# Nanobody replacements against a Maritalea DUF1491 protein

The target was a DUF1491 family protein from Maritalea.

Target sequence: MSRLRSELWVAALVRRLNSVGDFCVVSRKGDKDAGQIWIEIDHLDGRHTLLAPAPANPDATEKEFIARVEAGDGQTVQSRLAKEVEYDPDFWVVSIETRKADLGLKIVSLN

Starting nanobody, numbered sequentially rather than by an antibody scheme: QVQLQESGGGLVQPGGSLRLSCAASGTTIRNNMMGWYRQAPGKERELVASIIDDDNTRYAESVEGRFTISRDNVKNTLYLQMNSLKPEDTAMYYCRDYFYRSWGQGTQVTVSS

Structure prediction before any mutation:
């Protein structure tokens, strides 16, 4: 199974989003090869979204995410991320500020 | 709670050097994007330098070649080495942790006769 290293996947996302005028930075560096990738989004209207990796899906053709916080406040996102450091110190965080609804990220439900 | 405490500012003559420190407590900063910002009176706060790791640093054009950002993970401390200081570098300098979105209280750098 071919797998893009986490560092490269993150770099590509950051480059893509910045090239279209979104603010996007790596706010926390994880393991370069296999670190889990979390994404936080400030929607610039008081709402925030936190995306975590979705459970493995053998049929997936791209990385899948689940929303851990949907349209919540920034403190809720920050508290969840701070807690994750205790469980997994090697995860990445990509921080995004954007008014766009679609960032080209595959978000799935756990229903 | 993450706390950042800057030190090392002061009065220095043009052409002089200073080394700023930012001691972090409440967490380790090893994995976090860190930065130095500055704000002169009546001006907006601006990015001076940022670091995600030893191989990935970024500088404002106005300080490139003169300032060096670095981090000591054992001491949990961020540094800014400032050389060839100019009067235009006079400002309050702030440390930032991007992951925790934390700021220090600042340390004053004054470059003047």
């Amino acid at each position: 199974m071919s797998r893009l290293r986490s560092e490269l996947w993150v770099a590509a996302l950051v480059r893509r989003l910045n090239s279209v005028g979104d603010f996007c930075v790596v706010s926390r560096k994880g393991d370069k090869d296999a670190g889990q990738i979390w994404i936080e989004i400030d929607h610039l209207d008081g709402r925030h979204t936190l995306l975590a990796p979705a459970p493995a899906n053998p049929d997936a053709t791209e990385k899948e995410f689940i929303a851990r916080v949907e349209a919540g406040d920034g403190q809720t996102v920050q508290s969840r991320l701070a807690k994750e450091v205790e469980y997994d110190p090697d995860f990445w965080v990509v921080s995004i500020e954007t008014r766009k609804a679609d960032l080209g990220l595959k978000i799935v439900s756990l229903n | 709670q993450v706390q950042l405490q800057e030190s090392g500012g002061g009065l220095v003559q043009p052409g002089g050097s200073l080394r700023l420190s930012c001691a972090a407590s409440g967490t380790t900063i090893r994995n976090n994007m860190m930065g130095w910002y500055r704000q002169a009176p009546g001006k907006e706060r601006e990015l001076v330098a940022s670091i995600i790791d030893d191989d990935n640093t970024r500088y404002a054009e106005s300080v490139e070649g003169r300032f060096t950002i670095s981090r000591d993970n054992v001491k949990n401390t961020l540094y800014l080495q400032m050389n060839s200081l100019k009067p235009e570098d006079t400002a309050m300098y702030y440390c930032r942790d991007y992951f925790y979105r934390s700021w220090g209280q600042g340390t004053q750098v004054t470059v003047s006769s």

All structures, and all effects on binding, were computed rather than measured.

## The target strand around S27

The first mutant combined M33L in CDR1, D53T in CDR2 and Y98W in CDR3. M33 had lain along target V25, V26 and S27, pairing backbones with S27; D53 had formed a salt bridge with target K29, and Y98 had rested on S27. In this binder, the replacements did not appreciably alter predicted binding, so the starting design remained the parent. L33 lost V26, T53 lost the salt bridge, and W98 reached target F23. Gains and losses may have cancelled.

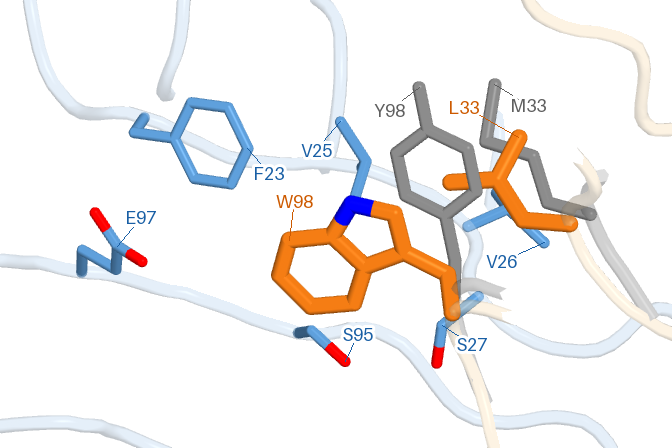
M33L and Y98W near target F23 and V25 to S27, with old side chains gray, new ones orange and target residues blue. Each close-up shows one of several predicted models, with close polar atoms joined by dashes; a bond that most other predictions lack is treated as absent in the text.

Next, M33L, on that same strand, came with R58N in CDR2, where the arginine had made no lasting target contact. Predicted binding improved, and this mutant became the parent. L33 kept target V25, S27 and the backbone pairing, N58 made no steady contact either, and binder F99 gained a backbone hydrogen bond to target Q78. The contacts did not reveal which replacement helped.

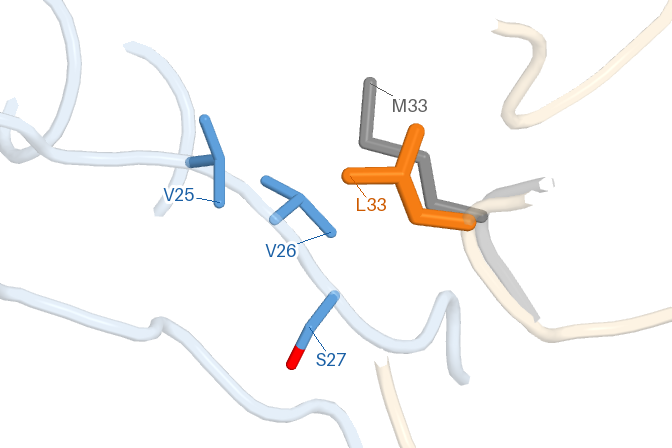
M33L beside target V25, V26 and S27.

N31D, Y98H and R101S followed. N31 had leaned on target R28 and hydrogen-bonded to the K29 backbone, Y98 had grazed target S27, and R101 had formed a salt bridge with target E40. The computed outcome against the parent was a large loss. D31 kept R28 and the backbone pairing but lost the side-chain hydrogen bond, H98 still grazed S27, and S101 only brushed target Q78. Binder D53's packing on K29 and F99's bond to Q78 also went. Losing polar links from both CDR1 and CDR3 was a plausible cause.

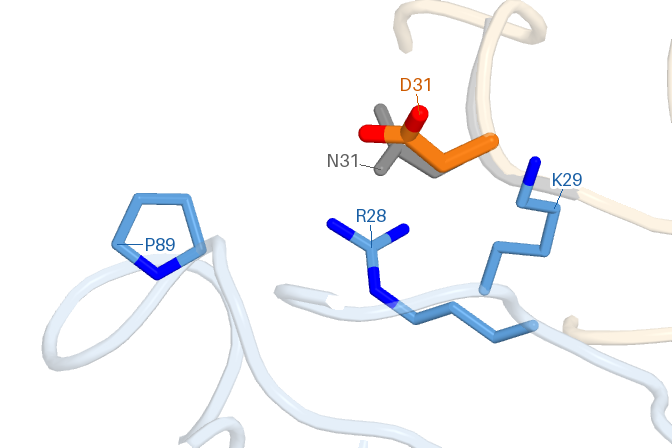
N31D with target R28, K29 and P89.

## CDR1 and CDR2 beside target R28 and K29

Another mutant carried L33I, I52L and Y100T. L33 had touched target V25 and S27, I52 target R28 and K29, and Y100 target A82. Predicted affinity declined sharply, and the nanobody could not be placed reliably. The swaps at 33 and 52 changed only branching, so shape may have mattered, as may the loss of the ring at 100.

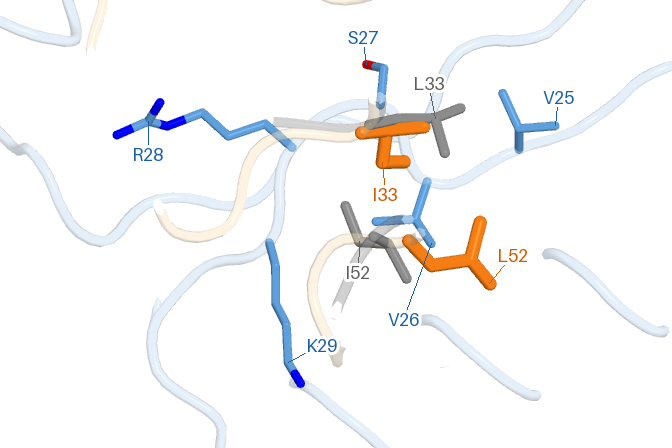
L33I and I52L, laid onto the parent's pose, with target V25 to K29.

I52Q was paired with Y100T, replacing the isoleucine against target R28 and K29 and the tyrosine on target A82. The pair greatly reduced modelled binding and left no trustworthy pose. A hydrophobic residue at 52 may suit the aliphatic stems of arginine and lysine, although Y100T, shared with the previous mutant, could equally explain both results.

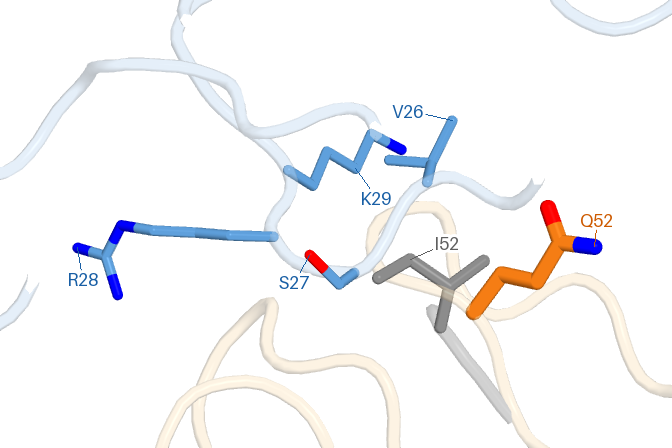
I52Q, superposed on the parent's pose, with target V26 to K29.

N31D, L33M and I52F altered the binder residues lining target V25 and S27 to K29. Computed binding deteriorated badly, and the complex became uncertain. D31 and M33 had each appeared in a defined pose before, which cast suspicion on the bulky F52 without isolating it.

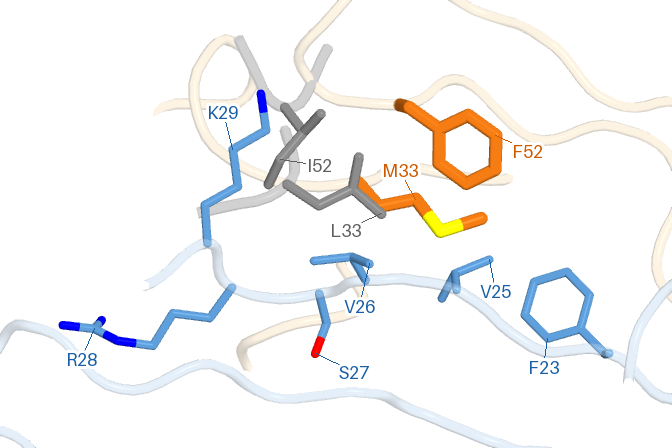
L33M and I52F with target F23 and V25 to K29.

Then came N32W, L33F and D53E. N32 had hydrogen-bonded to target R28, L33 had sat on the strand, and D53 had paired with target K29. The predicted result was a heavy loss, with no dependable placement. All three side chains grew, so crowding was a reasonable guess.

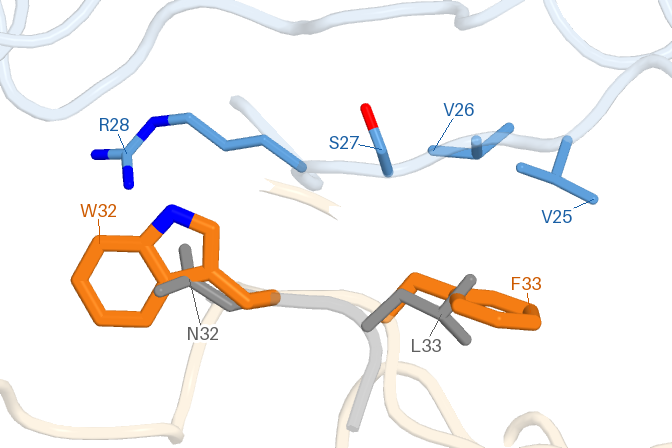
L33F and N32W with target V25 to R28.

## CDR3 between the target's helix and strands

N31V and F99I were tried together. N31 had bonded to the target K29 backbone, while F99 had nestled among target R28, L81, V85, F91 and V93. Expected affinity fell steeply, and no convincing pose emerged. Valine cannot make a side-chain hydrogen bond, and isoleucine probably filled this largely hydrophobic pocket less well than a phenyl ring.

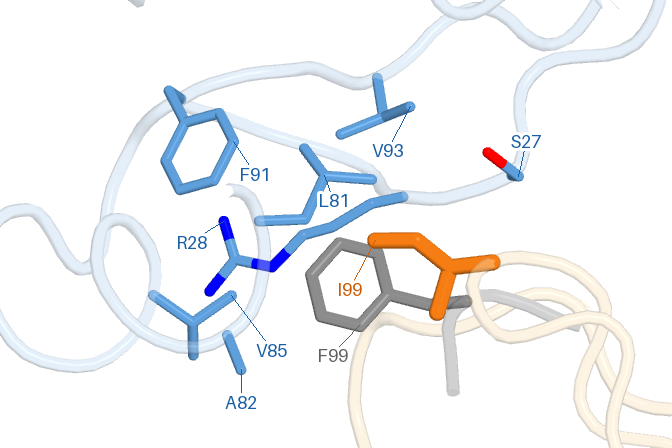
F99I among target R28, L81, V85, F91 and V93.

R101K alone changed the binder's salt-bridge partner for target E40. It boosted predicted binding and was carried forward. K101 kept the bridge and also lay against target Q78, although binder N31 lost its side-chain bond to the K29 backbone. The slimmer lysine may have fitted beside the helix better while supplying the same charge.

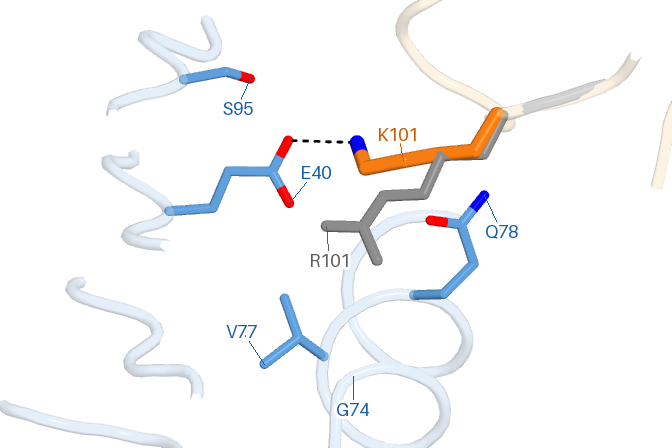
R101K with target E40, V77, Q78 and S95.

The new parent received N31Q, F99V and Y100E. N31 had contacted target R28, K29 and P89, F99 had filled the pocket, and Y100 had touched target A82 and made a backbone hydrogen bond to Q78. Modelled binding deteriorated severely, with no reliable complex to inspect. An underfilled pocket and a carboxylate beside nonpolar helix residues were both plausible causes.

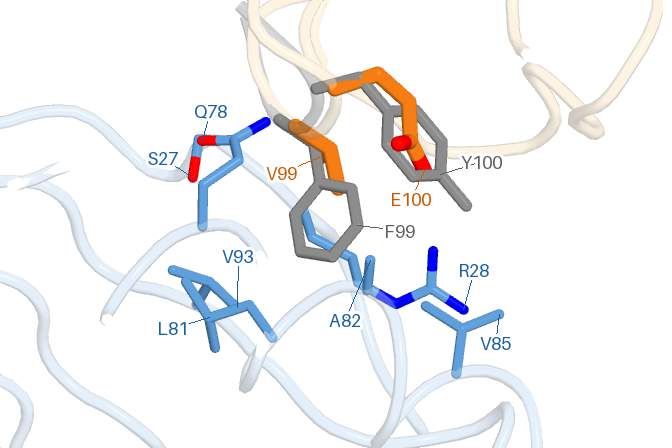
F99V and Y100E, laid onto the parent's pose, with target R28, Q78, L81, A82, V85 and V93.

Y100W by itself replaced that tyrosine at target Q78 and A82. The computed outcome was a wash, and the parent stayed. W100 spanned target A82 and V85 but lost the Q78 bond. Binder N31 regained its side-chain bond to K29, while F99 lost target F91. Wider helix coverage apparently only offset what was given up.

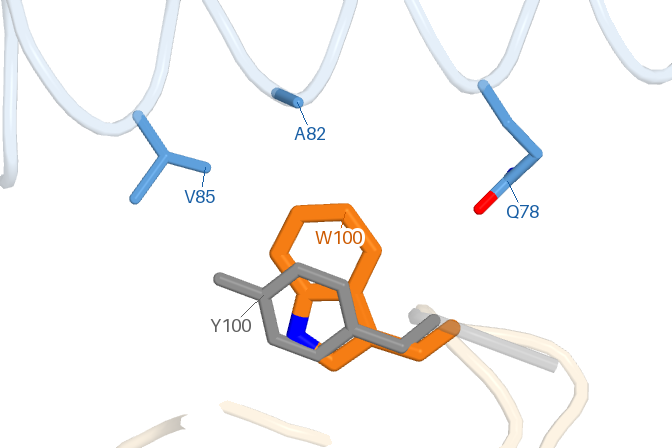
Y100W with target Q78, A82 and V85.

Y100W then returned alongside N32L and Y98F. N32 had hydrogen-bonded to target R28, Y98 had skimmed target S27, and Y100 had rested on the helix. Predicted affinity improved, making this the parent. L32 lay against R28, F98 reached target F23, and W100 covered target Q78, A82 and V85. Binder L33 gained V26 and F99 exchanged F91 for S27, while N31 left R28 and recovered its side-chain bond to K29. Since Y100W alone had been neutral, the gain probably needed the nonpolar packing at 32, 98 or both.

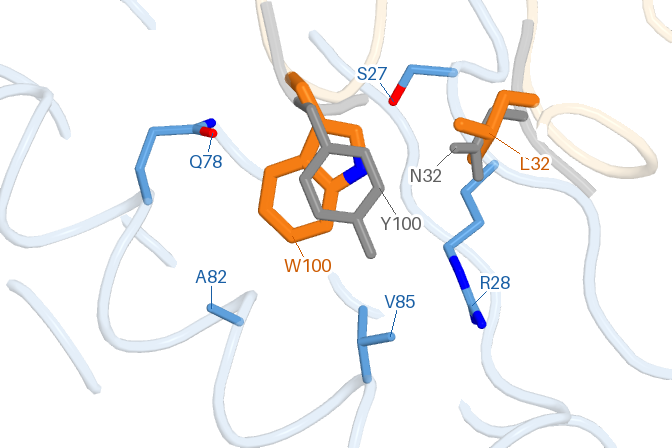
Y100W and N32L with target S27, R28, Q78, A82 and V85.

## CDR1 along the strand edge

N31Y, L32T and L33F changed the CDR1 stretch that had met target K29, R28 and V25 to S27, respectively. They strongly reduced predicted binding. The backbone pairing survived and F33 kept the strand contacts, but Y31 lost the side-chain bond and packing at K29, and T32 scarcely reached S27 and R28. Backbone pairing seemed to need support from the side chains.

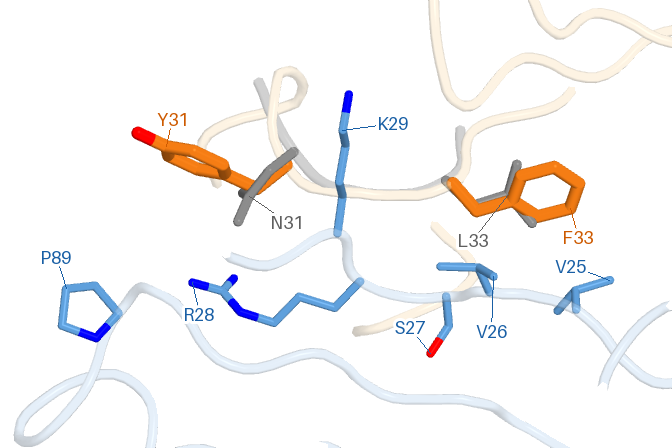
L33F and N31Y with target V25 to K29 and P89.

L32N, L33V and W100R replaced residues that had rested on target R28, the strand and the helix. Computed binding deteriorated greatly. N32 hydrogen-bonded to R28 again, V33 shifted from target V25 toward R28, and R100 only grazed target Q78 and A82. Binder F99 also lost its bond to Q78. Uncovering the helix likely contributed, though the CDR1 changes could not be separated from it.

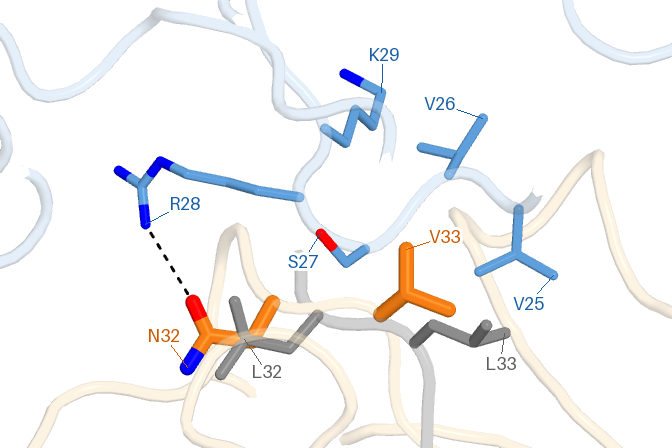
L33V and L32N with target V25 to K29.

## The pocket around binder F99

L32I, F98W and F99S changed the residues on target R28, on target F23 and in the pocket. Relative to the parent, the prediction was a large loss. W98 kept F23, but I32 made only glancing contact, and S99 merely brushed target S27 and Q78. The vacated pocket was the likeliest explanation.

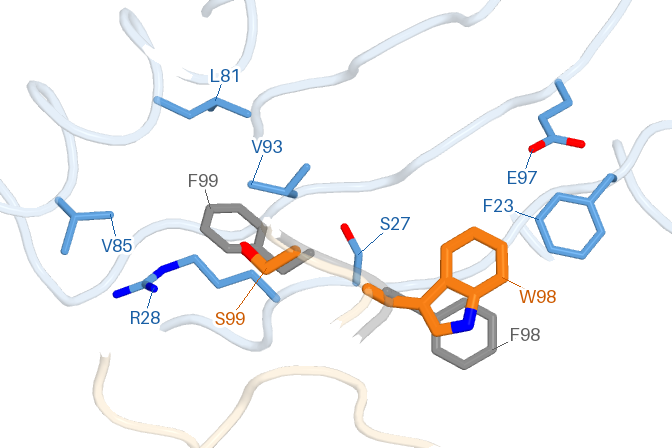
F99S and F98W with target F23, S27, R28, L81, V85 and V93.

L32Y and F99I, again at target R28 and the pocket, came with D54E, where the aspartate had no persistent contact. Modelled affinity declined steeply. Y32 both packed against and hydrogen-bonded to R28, and E54 remained uninvolved. I99 kept target S27, R28, V93 and the Q78 bond but lost L81 and V85. Although binder W100 picked up L81, isoleucine seemed too short to span the pocket, and CDR1 also loosened at target V26 and K29.

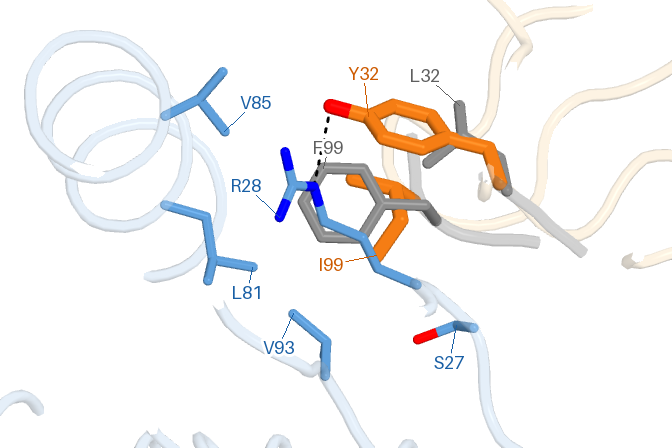
F99I and L32Y with target S27, R28, L81, V85 and V93.

I52W, F99Y and K101W replaced the isoleucine on target V26 and K29, the pocket phenylalanine and the lysine paired with target E40. Together they greatly reduced expected binding, leaving no credible pose. Bulk at 52, a buried hydroxyl at 99 or the missing charge at 101 could each have been responsible.

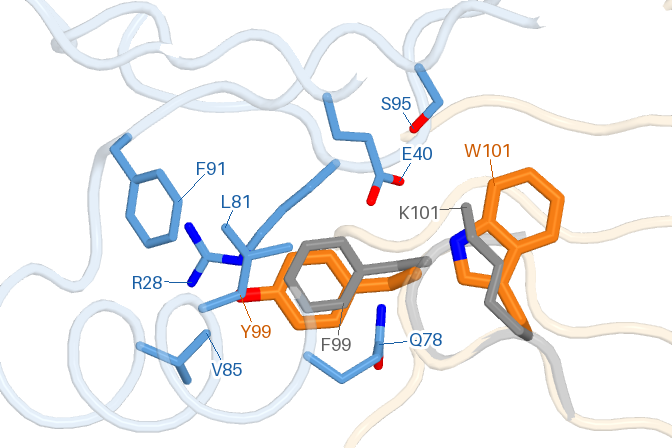
F99Y and K101W, superposed on the parent's pose, with target R28, E40, Q78, L81, V85 and F91.

## The whole interface

The best design carried N32L, M33L, R58N, Y98F, Y100W and R101K. It was predicted to bind far better than the start, with a confidently modelled interface.

Final sequence: QVQLQESGGGLVQPGGSLRLSCAASGTTIRNLLMGWYRQAPGKERELVASIIDDDNTNYAESVEGRFTISRDNVKNTLYLQMNSLKPEDTAMYYCRDFFWKSWGQGTQVTVSS

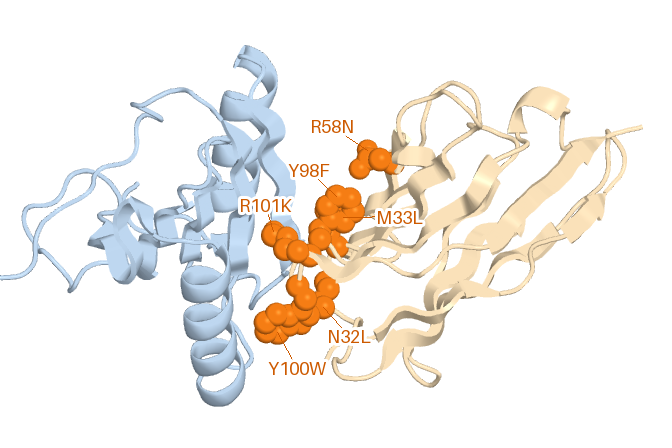
The final complex, with the target pale blue, the binder pale orange and side chains that differ from the start as orange spheres.

Along the target's strand and adjoining loop, the predictions favored a CDR1 that paired backbones with S27 and K29, with a hydrogen-bonding asparagine at 31 and leucines at 32 and 33. Beside it, binder I52 supplied compact hydrophobic packing and D53 a negative charge for target K29. In CDR3, they favored phenylalanine at 99 between helix and strands, aromatic neighbors at 98 for target F23 and at 100 for the helix, and a positive charge at 101 for target E40. Lysine there was the only replacement predicted to help on its own.

The predictions disfavored every mutant that replaced binder N31, I52 or F99, put a β-branched or aromatic residue at 33, or removed the ring at 100 or the charge at 101. Those replacements always came with others, so each was a pattern to avoid rather than an isolated cause.